# A minibinder on the strands of an ACT domain

The binder covers a surface made mostly of β-strands, where hydrophobic side chains lie among polar and charged ones. The target is an ACT domain-containing protein from the Terrabacteria group, and the sequence shown may be just one domain of it.

Target sequence: MNVKQLSVFIENKAGRMSEITEALGAAGVNIRGFSVSDTADYGIVRLIVDDPVKGHAVLSDAGFTVKESEVICLDLPDRPGGLAGVLKIVSDAGVNIEYVYSLISTYVVINVADIDRAVSLLKDQPVVLVSQEEIAGI

Starting binder, a 65-residue helical miniprotein: MHPIAQFIKELFELYEVAERIEAKITIAERLLENVEFAKGFRLSEEDKRMLREIERIVEEFLRRQ

Here is the predicted structure of the unmutated complex.
Amino acid sequence: MNVKQLSVFIENKAGRMSEITEALGAAGVNIRGFSVSDTADYGIVRLIVDDPVKGHAVLSDAGFTVKESEVICLDLPDRPGGLAGVLKIVSDAGVNIEYVYSLISTYVVINVADIDRAVSLLKDQPVVLVSQEEIAGI
Amino acid sequence: MHPIAQFIKELFELYEVAERIEAKITIAERLLENVEFAKGFRLSEEDKRMLREIERIVEEFLRRQ
């Protein structure tokens, strides 16, 4: 299954990140990685979790606005230049990367406009695609 | 896509799924702020088209509130 990202709108950021992490932890949901895109007063938290269905429900029930989307997760060589090499393969395959962030382990997430097309272009490339099931089982 | 356009796109996706009216109004207001801010950048025609459509949708929503 393709990897699910939870995007969460946050406002008045003092303590809101702590609320998100506490709610997920209390529900037994592990955060595998995150990224924050923000201004001074508000922003968007992007989350990869082991159980995105449960994570989504928990955060929605806590009053957060949450959007699910699909992203691509790649496993990198753990060496100098590993990320650069993988990103070059992705770009040369014709996949336009909208944003990138790291997870735990050697995993990286990329966001693309057309997930099915990107997966099709990458499946025959020398890169390692990581599934949501693999994310869940770390 | 320019980073400001990407941020606006993601914020609009949150607007689309917002169920509580207060949250939807807040996100809509933030969208208009960011669309105005984005006019200060040199954007592709594709990015500009997306931002104009978002602006139109959000302005109409806010007028009804």
């Amino acid at each position: 299954m393709n990897v699910k990202q939870l995007s969460v709108f946050i406002e008045n950021k003092a303590g809101r990140m702590s609320e998100i992490t506490e709610a997920l932890g209390a529900a037994g949901v592990n955060i595998r990685g995150f990224s924050v895109s923000d201004t001074a007063d508000y922003g968007i938290v992007r989350l990869i979790v082991d159980d995105p269905v449960k994570g989504h429900a928990v955060l929605s029930d806590a009053g957060f606005t949450v959007k699910e989307s699909e992203v691509i997760c790649l496993d990198l060589p753990d060496r100098p230049g590993g990320l650069a090499g993988v990103l070059k393969i992705v770009s040369d395959a014709g996949v336009n990367i909208e944003y990138v962030y790291s997870l735990i382990s050697t995993y990286v997430v990329i966001n693309v406009a057309d997930i099915d097309r990107a997966v099709s272009l990458l499946k025959d490339q020398p890169v390692v695609l990581v599934s949501q099931e693999e994310i869940a089982g770390i | 896509m320019h980073p400001i356009a990407q941020f606006i796109k993601e914020l609009f996706e949150l607007y689309e799924v917002a169920e509580r009216i207060e949250a939807k109004i807040t996100i809509a207001e933030r969208l208009l702020e960011n669309v105005e801010f984005a006019k200060g950048f040199r954007l592709s025609e594709e990015d500009k088209r997306m931002l104009r459509e978002i602006e139109r949708i959000v302005e109409e929503f806010l007028r009804r509130q």

All structures here are computed, and every verdict on binding comes from a prediction rather than an experiment. Each step makes substitutions in the binder and is compared with the reference, the best design up to that point. At first, this is the starting binder.

## The end of helix 1 and the adjoining loop

Problem 1. The binder's Val17, in helix 1, rests against target Lys67. What does Val17 to Ile do?

Solution. Predicted affinity is lower, so valine stays. Isoleucine still lies against Lys67, and its extra carbon finds no new partner. Space here may be limited.

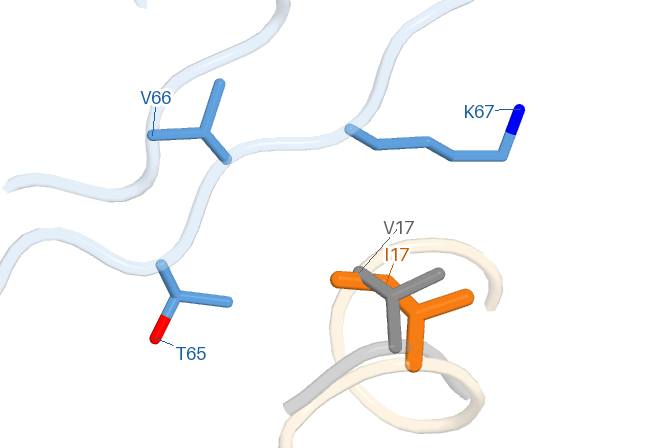
Val17 to Ile beside target Thr65, Val66 and Lys67, with the old side chain gray, the new one orange and target residues blue. Here and below, any dashes link polar atoms that lie close in one sampled model; the text follows the consensus of the predictions, so the two can differ.

Problem 2. Leu14, also in helix 1, nestles among target Val8, Phe9, Ile44, Thr65 and Val66. What follows from Leu14 to Tyr?

Solution. Predicted affinity is much lower, and leucine is retained. The variant cannot be placed reliably on the target. A rigid ring with a polar tip probably fits poorly into this largely hydrophobic hollow.

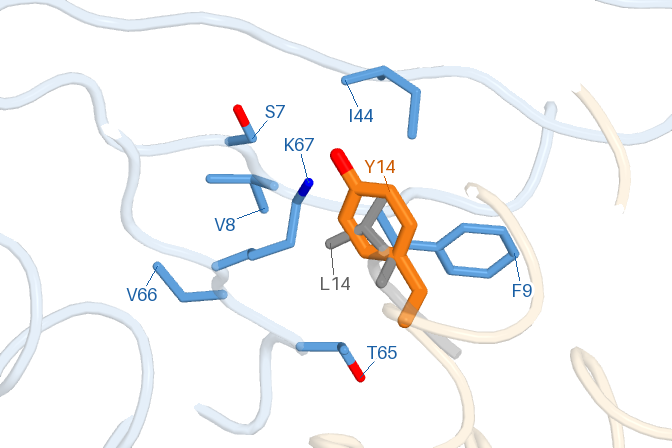
Leu14 to Tyr among target Val8, Phe9, Ile44, Thr65 and Val66.

Problem 3. Ala18, in the loop after helix 1, only grazes target Thr65. How does Ala18 to Met fare?

Solution. The substitution is dropped, with far lower predicted affinity and no dependable binding geometry. Methionine may crowd the target or disturb the binder's own turn.

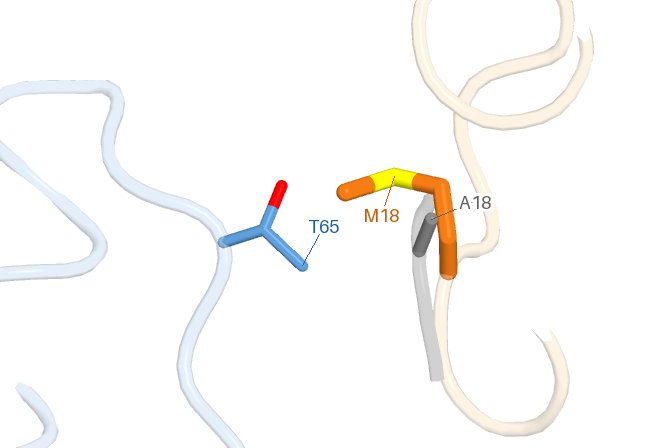
Ala18 to Met near target Thr65.

## Helix positions away from the target

Problem 4. Ile8, in helix 1, has no lasting contact with the target. What is the effect of Ile8 to Thr?

Solution. Predicted affinity is higher, and this variant becomes the reference. Threonine makes no lasting contact either, so the contacts leave the gain unexplained. The smaller, more polar side chain may act through the binder's own structure.

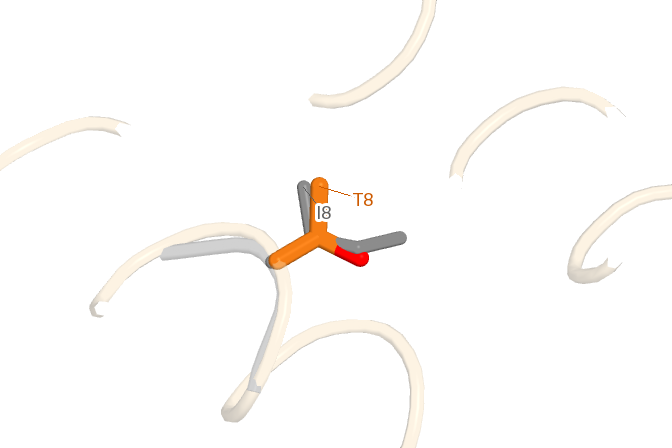
Ile8 to Thr, with no target residue near enough to draw.

Problem 5. Ala28, in helix 2, also stays clear of the target. What comes of Ala28 to Gly?

Solution. Predicted affinity is about the same, and the reference keeps alanine. Glycine likewise makes no steady contact, and its usual cost to helix stability does not show in this comparison.

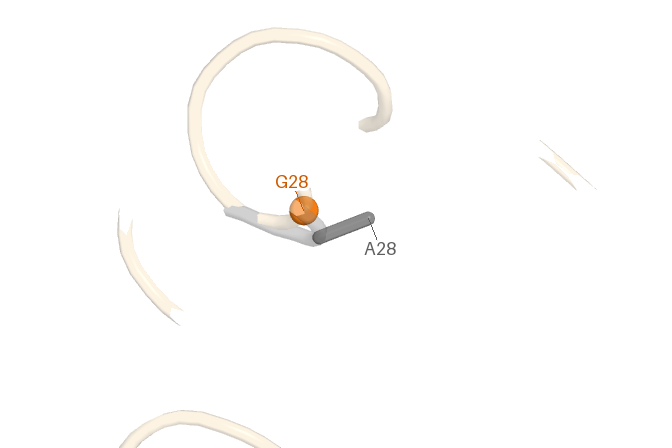
Ala28 to Gly, with no target residue within drawing range.

## The central strands

Problem 6. Leu14 lies against target Phe9, Ile44, Thr65 and Val66. The binder's loop residue Arg20 brushes target Gly63, and its Thr26, in helix 2, meets target Phe9 and Glu11. What happens with Leu14 to Arg, Arg20 to Trp and Thr26 to His together?

Solution. The trio gives much lower predicted affinity and is discarded. No trustworthy pose emerges. Burying arginine's charge in the hydrophobic hollow is a plausible cause, though the three effects cannot be separated.

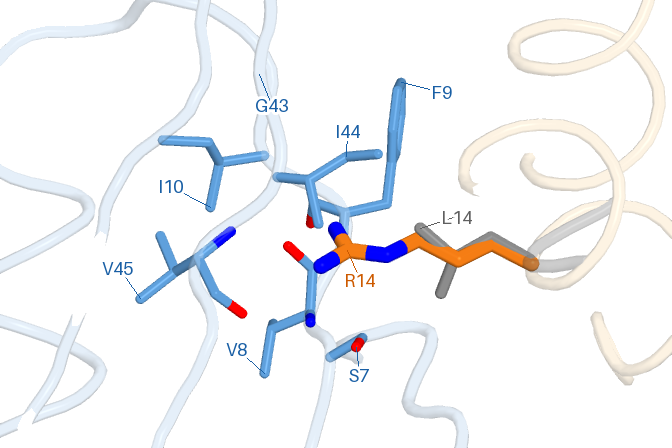
Leu14 to Arg, overlaid on the reference pose, near target Val8, Phe9 and Ile44.

Problem 7. In helix 1, Phe7 covers target Ser37, Thr39, Tyr42 and Ile44, while Leu11 touches target Phe9 and Tyr42. Arg30, in helix 2, forms a salt bridge with target Glu11 and leans on target Tyr42. How do Phe7 to Arg, Leu11 to Phe and Arg30 to Tyr perform together?

Solution. Predicted affinity is far lower, and none is kept. Arg7 only skims target Ser37, Asp38 and Thr39. Phe11 contacts target Phe9, Tyr42, Gly43 and Ile44. Tyr30 packs against target Phe9, Asp41 and Tyr42 and hydrogen-bonds to Tyr42 through a backbone group, but the salt bridge is gone.

Elsewhere, the binder's Glu13 leaves target Lys67, and its Glu33 comes near the like charge of target Asp41. The new packing seemingly cannot offset these changes and the loss of Phe7's ring, though no single substitution can be blamed.

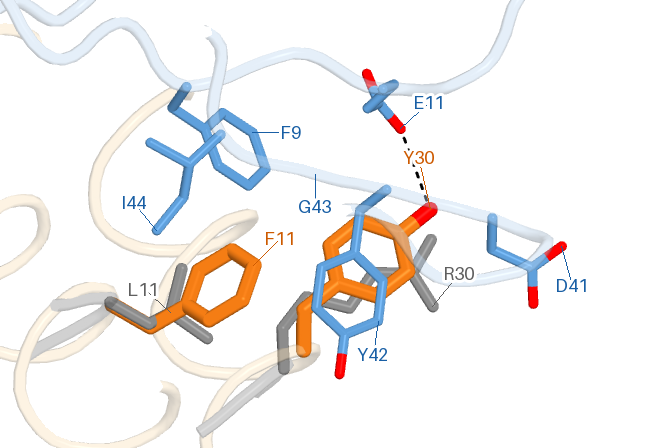
Arg30 to Tyr and Leu11 to Phe beside target Phe9, Glu11, Asp41, Tyr42 and Ile44.

Problem 8. Glu10, in helix 1, forms a salt bridge with target Arg46 and rests on target Tyr99. What does Glu10 to Lys bring?

Solution. Glutamate stays, because predicted affinity is much lower with lysine. The model finds no convincing placement. Reversing the charge probably turns attraction to Arg46 into repulsion.

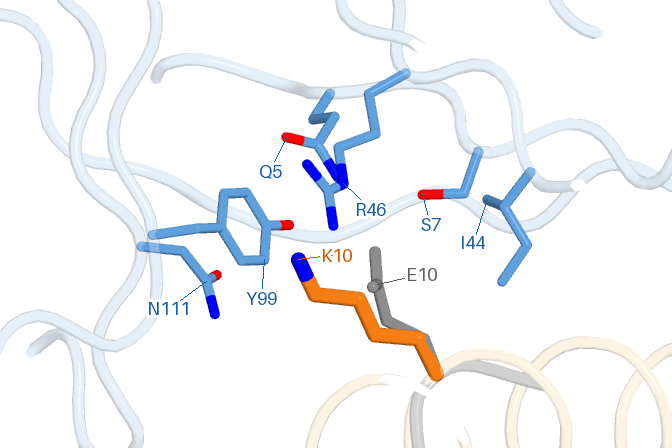
Glu10 to Lys, overlaid on the reference pose, near target Ile44, Arg46 and Tyr99.

Problem 9. The binder's Leu11 touches target Phe9 and Tyr42, its Glu13 in helix 1 meets target Lys67, and its Ile27 in helix 2 sits on target Phe9 and Thr65. What results from combining Leu11 to Phe, Glu13 to Gln and Ile27 to Thr?

Solution. With far lower predicted affinity, the combination is set aside. Its pose is uncertain. Added bulk at position 11, lost charge at 13 or reduced hydrophobic surface at 27 could each contribute. Phe11 also appears in step 7, but is never tested alone.

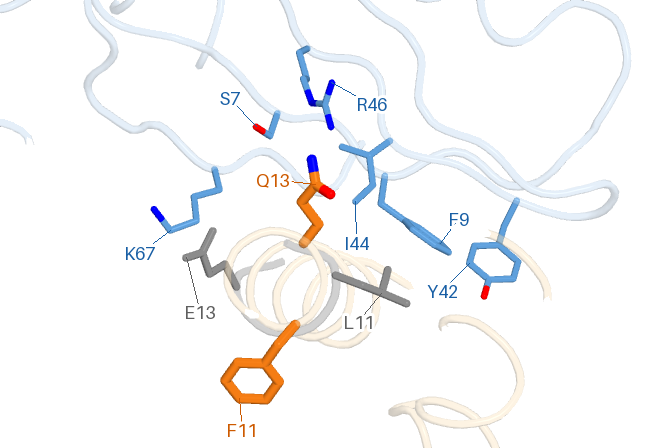
Leu11 to Phe and Glu13 to Gln, overlaid on the reference pose, near target Phe9, Tyr42, Ile44 and Lys67.

## The target's basic residues and the binder's body

Problem 10. Glu10 pairs with target Arg46 and lies against target Tyr99. What is the result of Glu10 to Phe?

Solution. Predicted affinity is again much lower, and the reference stands. No reliable pose is found. A ring could in principle stack with arginine or tyrosine, but apparently cannot replace the charge pair here.

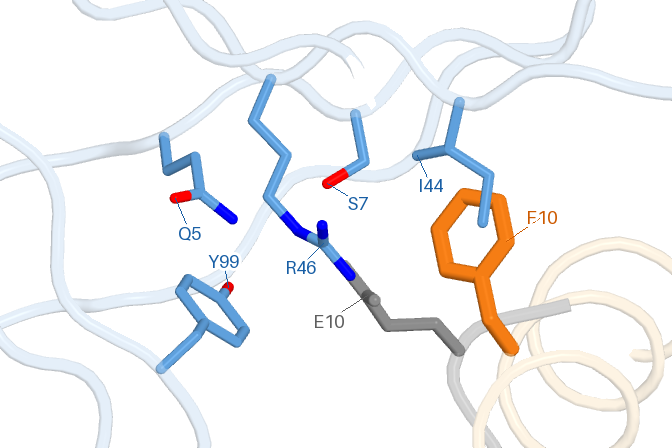
Glu10 to Phe beside target Ile44, Arg46 and Tyr99.

Problem 11. Val17 packs against target Lys67. Where does Val17 to Met lead?

Solution. It leads to far lower predicted affinity and is not adopted. Methionine keeps the Lys67 contact, so the contacts alone do not explain the drop. Together with isoleucine in step 1, it suggests that a compact side chain suits this spot.

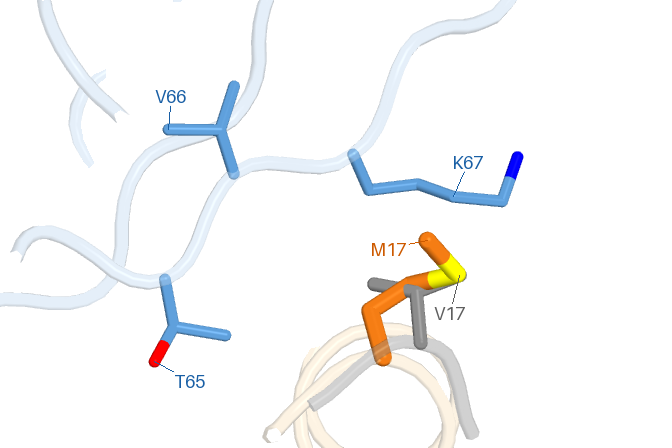
Val17 to Met beside target Thr65, Val66 and Lys67.

Problem 12. The binder's Leu31 in helix 2, Phe41 in a loop and Asp47 in helix 3 all lack steady target contacts. What do Leu31 to Ala, Phe41 to Glu and Asp47 to Glu do together?

Solution. All three enter the reference, as predicted affinity is higher. None of the new residues engages the target steadily. However, the binder's Phe7 gains contact with target Asp38 and its Leu11 with target Ile44, while its Gln6 loses target Glu98. The helices may settle a little differently, and the credit belongs to the set.

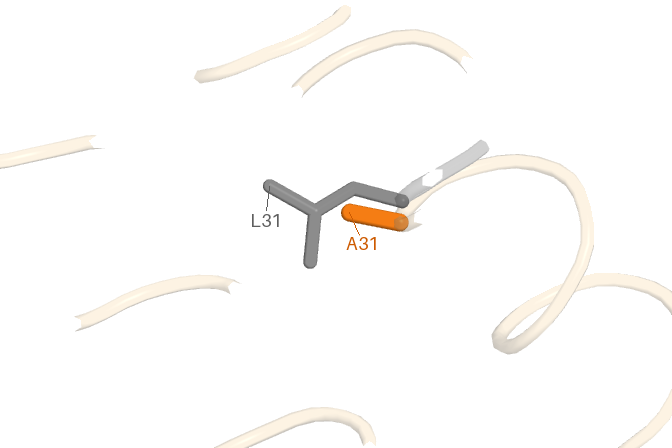
Leu31 to Ala, with no target residue close enough to show.

Problem 13. In this reference, Glu10 keeps its salt bridge to target Arg46. How does Glu10 to Leu compare?

Solution. Predicted affinity is much lower, so glutamate remains. Leucine packs against target Ile44, but the salt bridge disappears and the binder's Gln6 loses target Tyr99. Positive, aromatic and aliphatic replacements have all done badly, which points to the negative charge as the important feature.

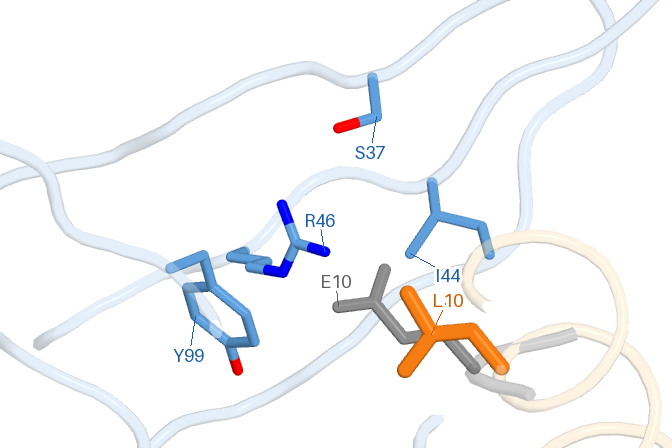
Glu10 to Leu near target Ser37, Ile44, Arg46 and Tyr99.

Problem 14. Glu13 now makes only glancing contact with target Lys67. What about Glu13 to Trp?

Solution. Tryptophan gives lower predicted affinity and is not kept. Its ring does pack against Lys67, but that may be worth less than a negative charge near the lysine.

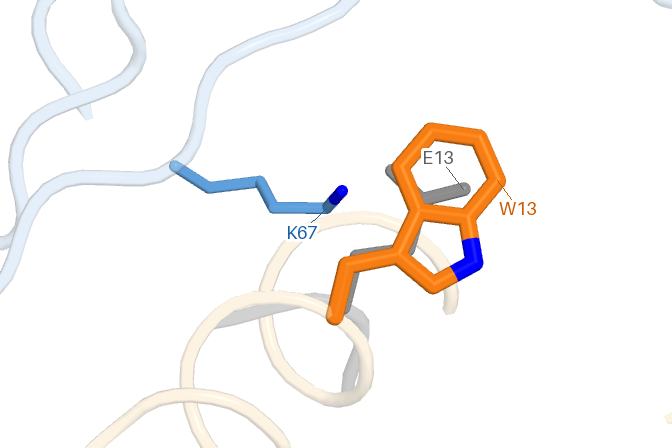
Glu13 to Trp beside target Lys67.

## The hollow and its surroundings

Problem 15. Leu14 currently touches target Phe9, Ile44, Thr65, Val66 and Lys67. What follows from Leu14 to Ile?

Solution. Predicted affinity is essentially unchanged, and leucine stays. Isoleucine contacts target Ser7, Phe9, Ile44 and Thr65. The binder's Gln6 regains target Glu98, and its Glu10 regains target Tyr99. The hollow seems to accept a differently branched aliphatic residue of equal size.

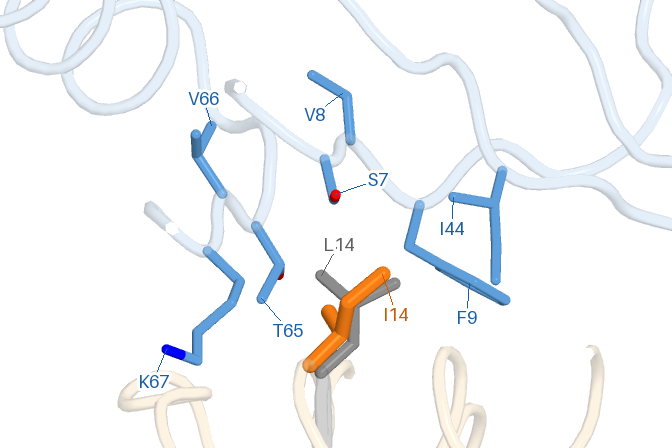
Leu14 to Ile among target Ser7, Phe9, Ile44, Thr65, Val66 and Lys67.

Problem 16. In the binder's loop, Arg20 now hydrogen-bonds to the backbone of target Gly63. What does Arg20 to Asp do?

Solution. Little changes in predicted affinity, and the reference keeps arginine. Aspartate has no steady target contact, so this peripheral hydrogen bond probably contributes little.

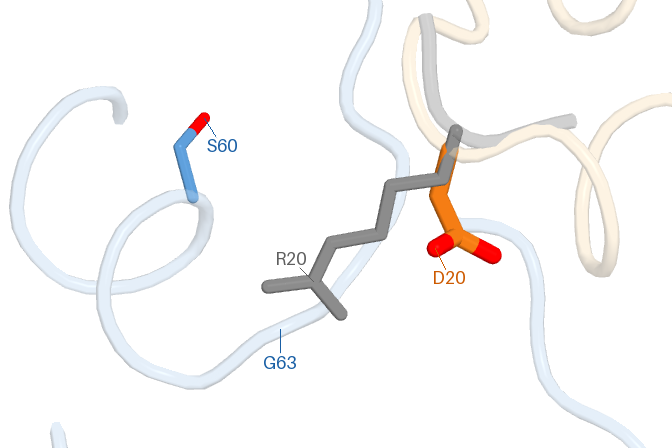
Arg20 to Asp near target Ser60 and Gly63.

Problem 17. Glu10 pairs with target Arg46, Leu14 fills the hollow by target Phe9 and Ile44, and Asn34 in helix 2 hydrogen-bonds to target Tyr42. How do Glu10 to Trp, Leu14 to Trp and Asn34 to Tyr fare together?

Solution. Predicted affinity is far lower, and all three are discarded. The binder has no well-defined position on the target. Single aromatic substitutions at 10 and 14 were already costly, so either tryptophan could be responsible, and Tyr34 cannot be judged.

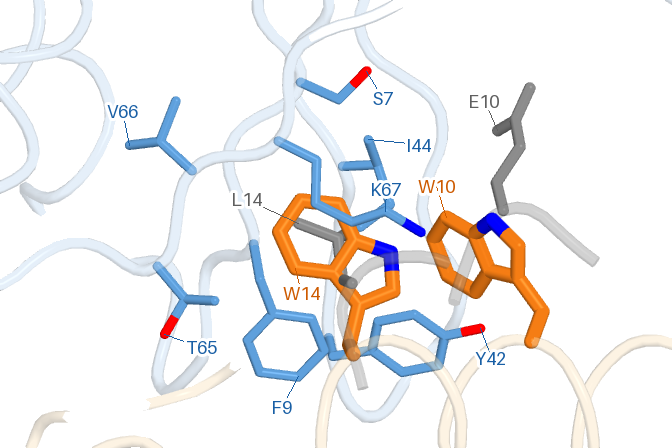
Leu14 to Trp and Glu10 to Trp near target Phe9, Tyr42, Ile44, Thr65 and Lys67.

Problem 18. Leu14 spans target Phe9, Ile44, Thr65, Val66 and Lys67. What is the effect of Leu14 to Val?

Solution. The two designs have similar predicted affinity, so the reference is unchanged. Valine reaches only target Ile44 and Thr65. Meanwhile, the binder's Phe7 gains target Gly43, its Arg30 gains target Phe9, and its Arg20 hydrogen-bonds to the backbone of target Ser60. These adjustments may compensate for the smaller side chain.

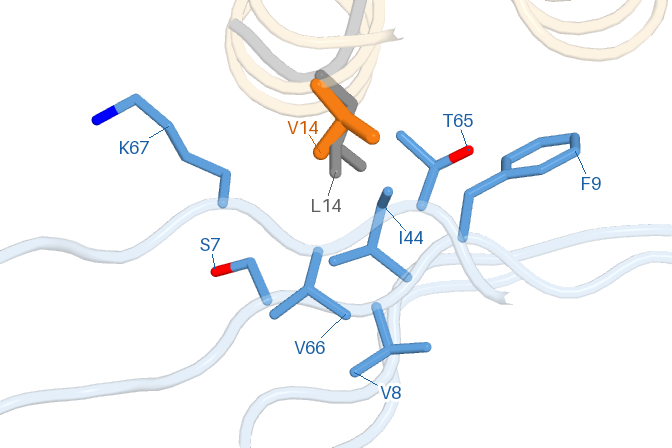
Leu14 to Val among target Phe9, Ile44, Thr65, Val66 and Lys67.

Problem 19. The binder's Asn34 hydrogen-bonds to target Tyr42. What comes of Asn34 to Gln?

Solution. Predicted affinity is higher, and glutamine joins the reference. It keeps the hydrogen bond, and the binder's Glu33 now bonds to Tyr42 too. The binder's Phe7 gains target Gly43 and its Arg30 gains target Phe9, while its Leu11 loses Tyr42. The longer amide side chain may let helix 2 sit more comfortably.

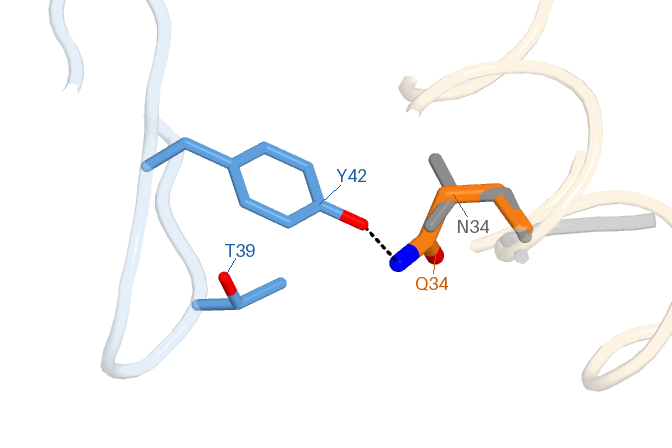
Asn34 to Gln beside target Thr39 and Tyr42.

## The whole interface

The best design is the variant from step 19, carrying Ile8 to Thr, Leu31 to Ala, Phe41 to Glu, Asp47 to Glu and Asn34 to Gln. Its interface is confidently modelled, and its predicted affinity is much higher than that of the starting binder. Among these substitutions, only Gln34 steadily touches the target.

Final binder: MHPIAQFTKELFELYEVAERIEAKITIAERALEQVEFAKGERLSEEEKRMLREIERIVEEFLRRQ

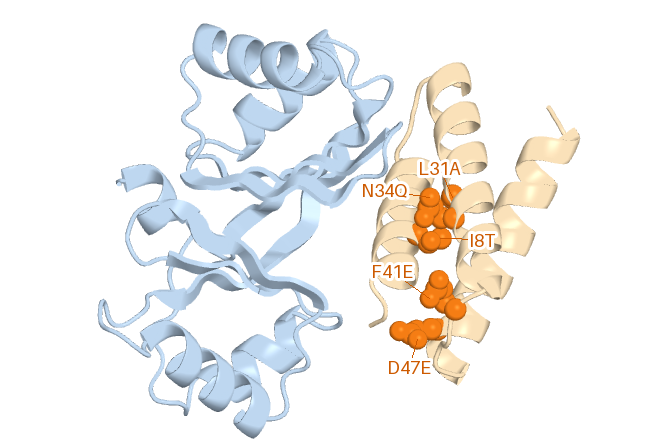
The final complex, with the target pale blue, the binder pale orange and side chains that differ from the start as orange spheres.

The predictions favor a hydrophobic center over target Phe9, Ile44 and Thr65. Binder position 14 suits leucine, isoleucine or valine. The binder's Phe7, Leu11, Thr26 and Ile27 complete the packing, although none is tested alone.

Around that center, the predictions favor glutamate at binder position 10 facing target Arg46, valine at 17 and glutamate at 13 beside target Lys67, and glutamine at 34 bonding to target Tyr42. Salt bridges from binder Lys9 to target Glu98 and from binder Arg30 to target Glu11 persist, with their individual worth unknown.

The computed outcomes argue against removing the negative charge at binder position 10, placing an aromatic ring (and probably a charge) at 14, and adding bulk at 13, 17 or 18. Smaller or more polar residues at some hydrophobic positions off the interface can help, for reasons the contacts do not settle.